The target is a bacterial UPF0033 domain-containing protein.

Target sequence: MSITAQQELDAKGLNCPLPILRTKKALKDMAVGDVLKIIATDPGAVKDFEAFAKQTGNELLSAEEGGGVYTFFMKKLK

Starting binder: EPSFEEEMEEVLRESGISYEEFYNLVRGNPSGEEIFREFREEYEEVREEFEEDDDDDEDLEEFLMRLMLRRFLRLIRALRNQ

Here is the predicted structure of the unmutated complex.
């Protein structure tokens, strides 16, 4: 079953912590229960998004890698 | 509000790098100086974006700034091992 996202954030070419900062801003405007798709190219993003989800109490539904591109789906819980 | 220097000192202490060792790597190495200058510019940009966001979450700001500092220290350690 594919994950449906209500918003998408293009963070390709951004270095830590910019993908996280932009995700924080995007989540702020979303409704609780909505899912944000984040696309990044920084290989450190996987650990950063895992830690961010724990820090904020949101849920990282998926983290996928292909061709130097990392795709995350994060659900706003708060 | 922690300054760039205060945050850097704390992260250096966690990483086991003295402030003197850090400065010798950065100030005595042209690649290190360029990396430090670019990093400080990025650090200030991120802090400015956080302030514009009108967000009261100081714990999250600290988390983000520490992520950025840890990435920077990884780059500096790579210079030391060369």
């Amino acid at each position: 079953m594919s994950i449906t996202a209500q918003q998408e954030l293009d963070a390709k070419g951004l270095n830590c912590p910019l993908p996280i900062l932009r995700t924080k801003k995007a989540l702020k405007d979303m409704a609780v229960g909505d899912v944000l798709k984040i696309i990044a190219t920084d290989p450190g993003a996987v650990k950063d998004f895992e830690a961010f989800a724990k820090q904020t109490g949101n849920e990282l539904l998926s983290a996928e890698e292909g061709g130097g591109v990392y795709t995350f789906f994060m659900k706003k819980l708060k | 509000e922690p300054s760039f220097e205060e945050e850097m000192e704390e992260v250096l202490r966690e990483s086991g790098i003295s402030y003197e060792e850090f400065y010798n790597l950065v100030r005595g190495n042209p690649s290190g100086e360029e990396i430090f200058r670019e990093f400080r510019e990025e650090y200030e940009e991120v802090r400015e974006e956080f302030e514009e966001d009108d967000d009261d979450d100081e714990d999250l700001e600290e988390f983000l700034m520490r992520l950025m500092l840890r990435r920077f220290l990884r780059l500096i350690r790579a210079l030391r091992n060369q």

All structures and binding outcomes described here were computed, and none was measured in an experiment.

## Design 1: Three charged residues

The binder replacements E38R, D53Q and R71Q together left predicted binding about unchanged. D53, in helix 3, had formed salt bridges with the target's K24 and K28, which the neutral Q53 only grazed. Q71 kept arginine's contact with target C16 but lost N15, while R38 brushed N15. New salt bridges elsewhere, including binder R70 to target D48, may have offset the losses. The starting binder remained the baseline, the best design so far.

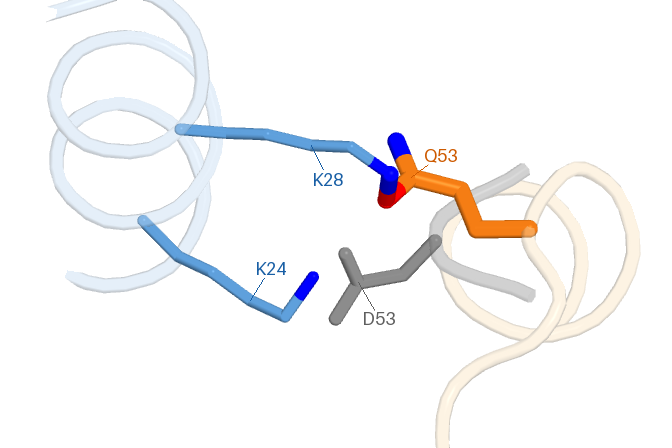
D53Q near target K24 and K28, with the old binder overlaid on the new pose: old side chain gray, new one orange, target residues blue. Only one of the repeated predictions is pictured each time, with dashes for its possible hydrogen bonds; only those that persist from model to model count as bonds in the text.

## Design 2: Position 71 alone

On its own, R71Q made no appreciable difference to predicted binding. This helix 4 residue again gave up target N15 and stayed against C16, suggesting that neither arginine's charge nor its reach was essential. The baseline kept R71.

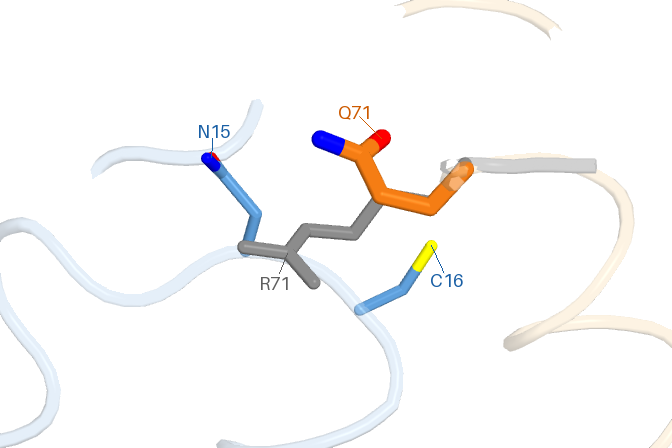
R71Q beside target N15 and C16, with the old binder overlaid on the new pose.

## Design 3: Two phenylalanines and an arginine

Combining F50W, F63Q and R71Q was predicted to weaken binding. Binder F50 had rested against the target's L21 and K24, and F63 against its A51, F52 and Q55. The variant could not be placed reliably, so its contacts were unknown. Since R71Q had been tolerated alone, suspicion fell on the bulkier ring at 50, the polar amide at 63, or both.

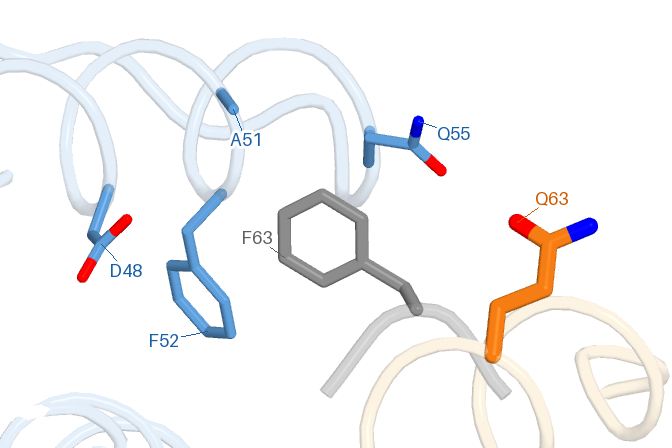
F63Q with target D48, A51, F52 and Q55.

## Design 4: An amide at 49

Predicted binding was essentially the same with E49Q. In helix 3, glutamate had lain against target L21 and formed salt bridges with R22 and K25. Glutamine preserved the L21 contact and hydrogen-bonded to K25, so the negative charge appeared dispensable. The replacement was not adopted.

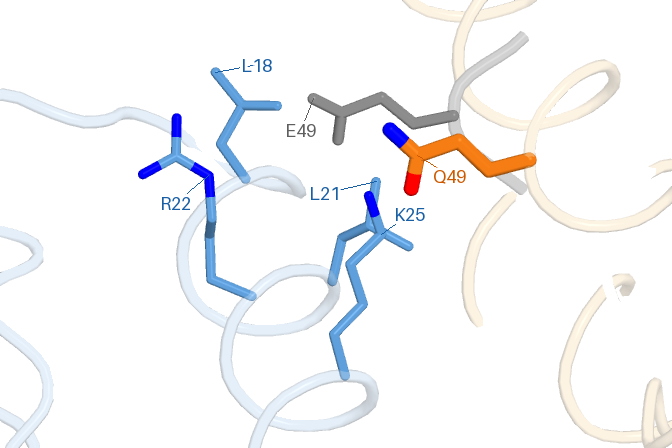
E49Q among target L18, L21, R22 and K25.

## Design 5: Rings and methionines

F50Y, F63M and M68F produced a predicted loss, with no dependable model of the complex. Position 50 gained a hydroxyl, 63 lost the ring that had met target F52, and 68 put a rigid ring where flexible methionine had touched target P17. Any of these might have spoiled the fit, even though all remained largely hydrophobic.

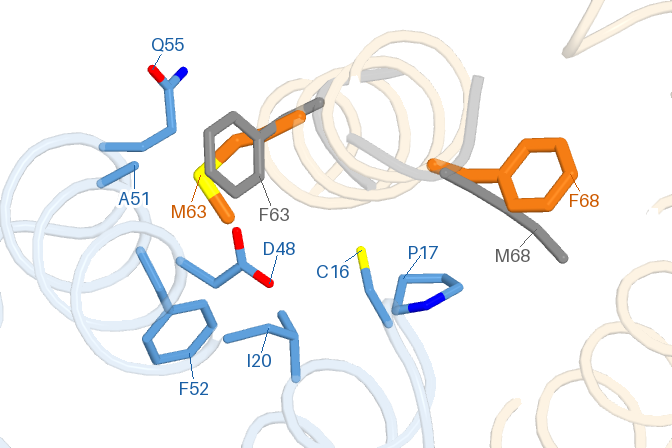
F63M and M68F with target residues including P17, I20, A51 and F52.

## Design 6: Polar residues along helix 4

The binder carrying D59Q, L64N and R71S was predicted to bind worse, and its position on the target was uncertain. D59 had only skimmed target Q55, and R71 had already tolerated one replacement. L64N was therefore a plausible cause, though never tested alone: it put a polar amide where leucine had covered the target's nonpolar I20 and L21.

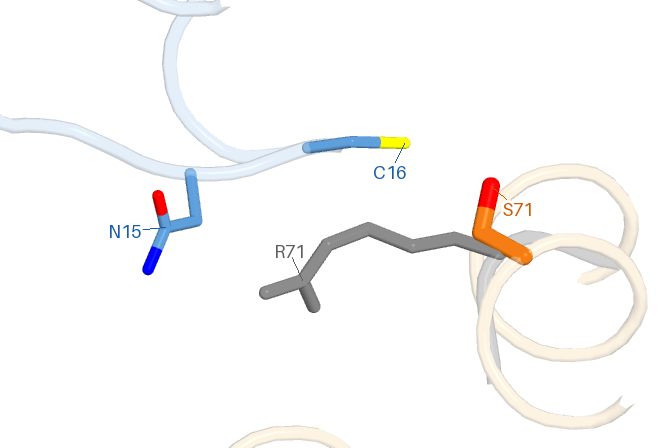
R71S near target N15 and C16, with the variant overlaid on the earlier design's pose.

## Design 7: A ring at 64

L64F was predicted to strengthen binding. Phenylalanine kept leucine's contacts with target I20 and L21 and also reached P17, K24 and F52. The larger ring probably filled this mostly hydrophobic patch more completely. Helix 3 contacts shifted too, with binder E42 meeting target P17 and binder E45 pairing with target R22, while some other salt bridges disappeared. This design became the baseline.

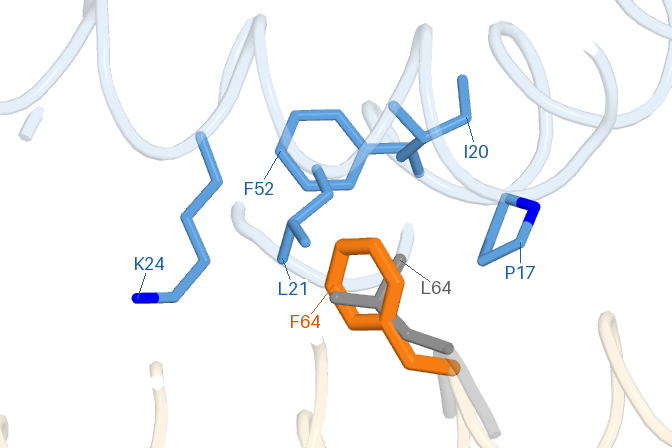
L64F among target P17, I20, L21, K24 and F52.

## Design 8: Positions 49, 67 and 70

E49R, L67A and R70H brought a large predicted loss and left the binding arrangement unresolved. In the new baseline, E49 had formed salt bridges with target K24 and K28, so arginine there may have been repelled. L67 had only lightly touched target C16 and D48, and R70 had no consistent contact, but the effects of the replacements could not be separated.

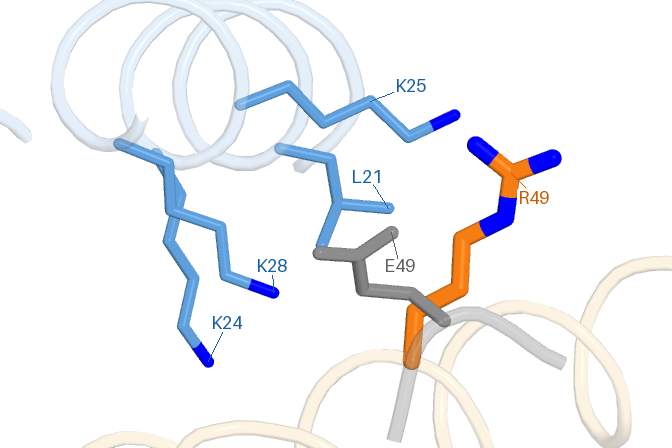
E49R with target L21, K24, K25 and K28.

## Design 9: Valines in helix 3

With E42V, E49V and R70N, predicted binding improved. V42 met target P17 and L18 as glutamate had, but with a nonpolar side chain that presumably suited them better. V49 gave up the salt bridges and nestled against target L21, K24 and K25, whose lysine stems offer hydrocarbon surface. N70 made no lasting contact. The valines seemed the likelier contributors, although neither was isolated, and all three replacements entered the baseline.

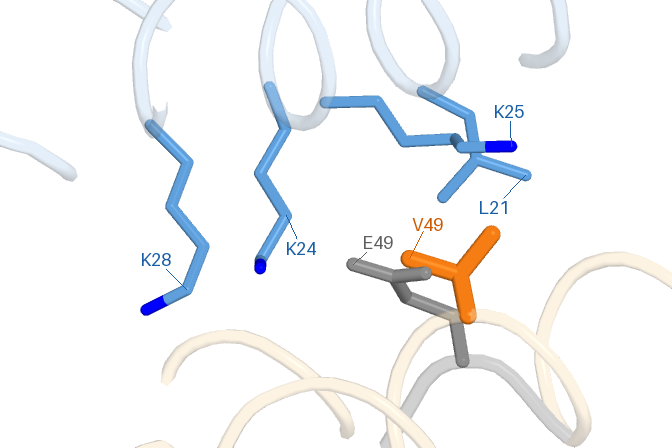
E49V beside target L21, K24, K25 and K28.

## Design 10: Arginine at 46

Predicted binding was reduced by V46R. Arginine still touched target L21, as valine had, but other contacts vanished: binder V49 with target K25, binder F63 with target I20, and binder F64 with target P17. The long, charged side chain may have disturbed the close fit around it, so V46 stayed.

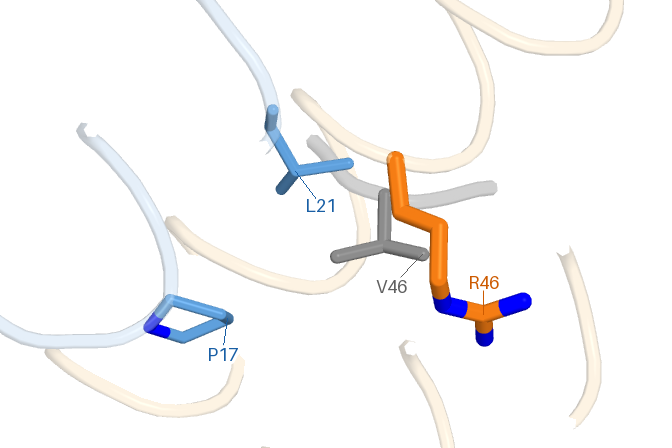
V46R near target P17 and L21.

## Design 11: Positions 19, 41 and 53

Y19E, E41R and D53Q gave a predicted gain and were all carried forward. Q53 traded aspartate's salt bridge with target K24 for a hydrogen bond and added a backbone hydrogen bond with K28. Meanwhile, D55 in the adjoining binder loop regained a salt bridge to target K24. R41 just reached target L18, and position 19, in helix 2, had no regular target contact before or after. D53Q had also appeared in design 1 without a predicted gain, so the credit remained with the combination.

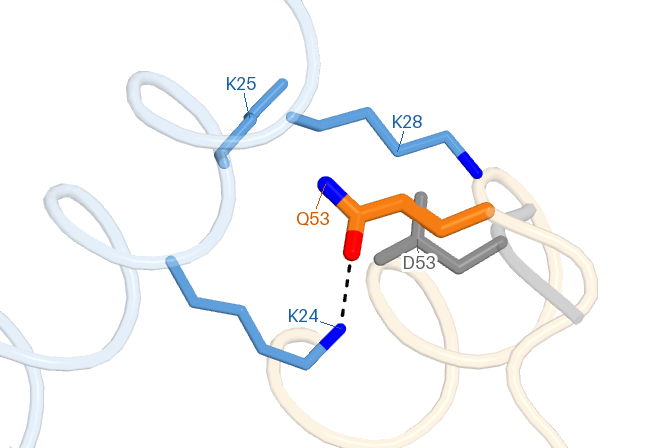
D53Q with target K24, K25 and K28.

## Design 12: Charge reversal at 48

E48R had little effect on predicted binding. Neither side chain at this helix 3 position engaged the target consistently, which probably explained the tolerance, although the salt bridge from binder E45 to target R22 was lost. The baseline was unchanged.

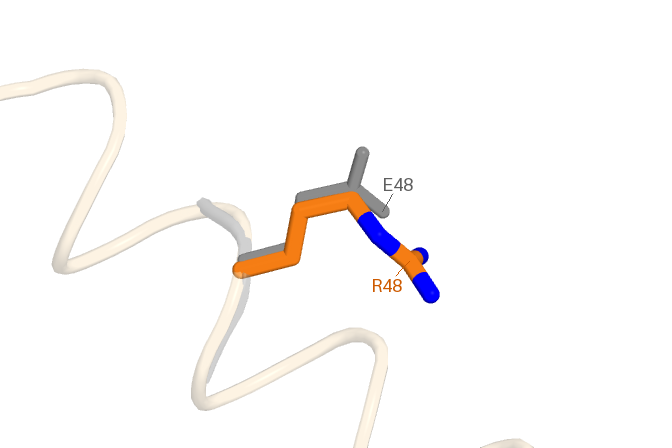
E48R, with no target residue close enough to be drawn.

## Design 13: Isoleucine at 52

The E52I design was predicted to bind about as well as the baseline and was set aside. Glutamate's salt bridge with target K25 disappeared, and isoleucine found no stable contact in its place. That charge pair evidently added little, as is common for salt bridges exposed to water.

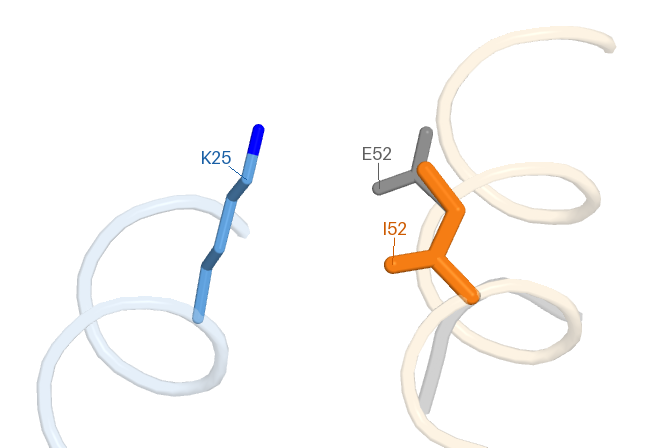
E52I near target K25.

## Design 14: Polar residues on both helices

V42K, F50Q and L67N were predicted to weaken binding greatly, and no trustworthy complex emerged. V42 had covered target P17 and L18, F50 had leaned on target K24, and L67 had by now settled against target P17. Losing nonpolar contact in all these places was a likely explanation, though each replacement's share was unknown.

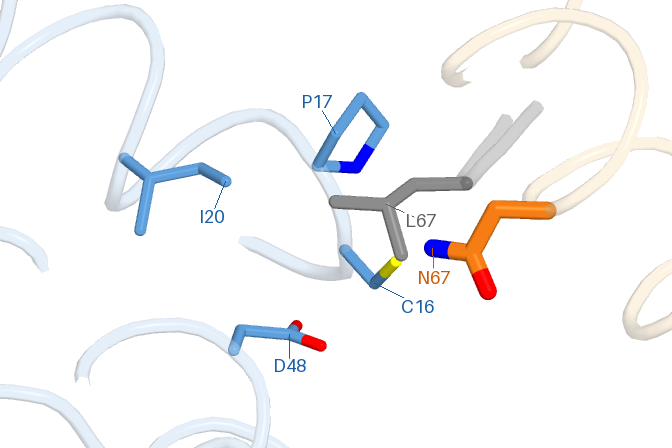
L67N near target C16, P17, I20 and D48, with the variant overlaid on the earlier design's pose.

## Design 15: Alanine at 68

M68A yielded a predicted gain and became the baseline. Alanine touched target P17 just as methionine had, and binder Q53 lost its backbone hydrogen bond with target K28, so the contacts did not explain the improvement. Perhaps the small, helix-favoring residue let helix 4 sit more comfortably against the proline.

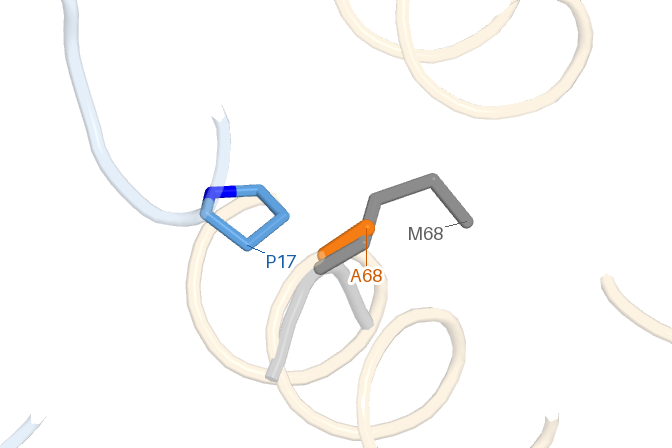
M68A beside target P17.

## Design 16: Positions 50, 63 and 68

Predicted binding fell sharply with F50H, F63R and A68V, and the binder could not be positioned with confidence. Histidine was a more polar partner for target K24, arginine put a charge where F63 had met target I20, A51, F52 and Q55, and valine added bulk beside target P17. Any could have contributed, and none was kept.

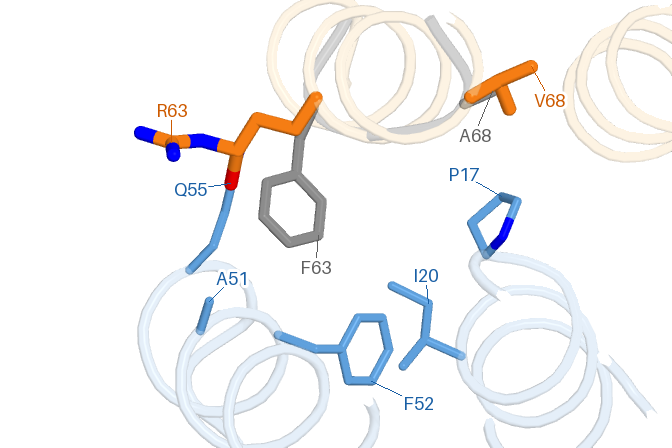
F63R and A68V with target P17, I20, A51, F52 and Q55.

## What the predictions favor

Design 15 was the best overall, with a confidently modelled interface and far better predicted binding than the start. It carried Y19E, E41R, E42V, E49V, D53Q, L64F, M68A and R70N.

Final binder: EPSFEEEMEEVLRESGISEEEFYNLVRGNPSGEEIFREFRRVYEEVREVFEEQDDDDEDLEEFFMRLALNRFLRLIRALRNQ

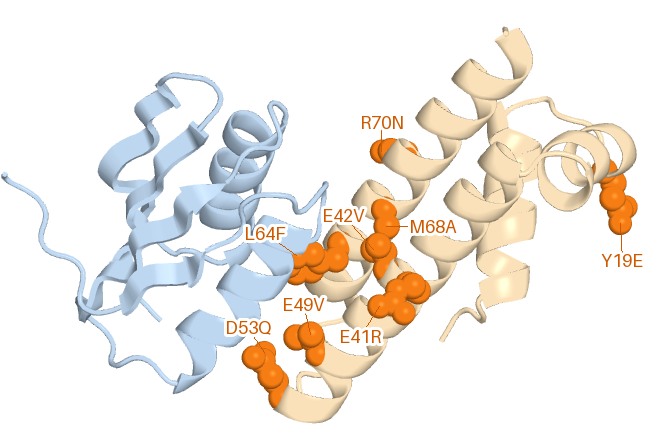
The final complex, with the target pale blue, the binder pale orange and side chains that differ from the start shown as orange spheres.

The predictions favored nonpolar coverage of the target's P17, L18, I20, L21 and F52 by binder helices 3 and 4. Size mattered by position: single replacements supported a large aromatic ring at binder 64 and a small alanine at 68. Compact valines at binder 42, 46 and 49 covered the target stretch from P17 to L21. Binder F50, F63 and L67 looked worth preserving, since every design altering them was predicted to bind worse, though always with other replacements present.

Around this core, the best model paired the target's basic residues with acidic or neutral polar partners: binder E45 with target R22, binder E52 with target K25, and binder Q53 and D55 with target K24. Individual salt bridges appeared less important than nonpolar fit, and binder positions 48, 52 and 71 each tolerated a replacement.

The predictions argued against arginine at binder 46. On the weaker evidence of combined replacements, they also suggested avoiding positive charge at 42, 49 and 63, polar residues at 50, 63, 64 and 67, and bulky or branched side chains at 68.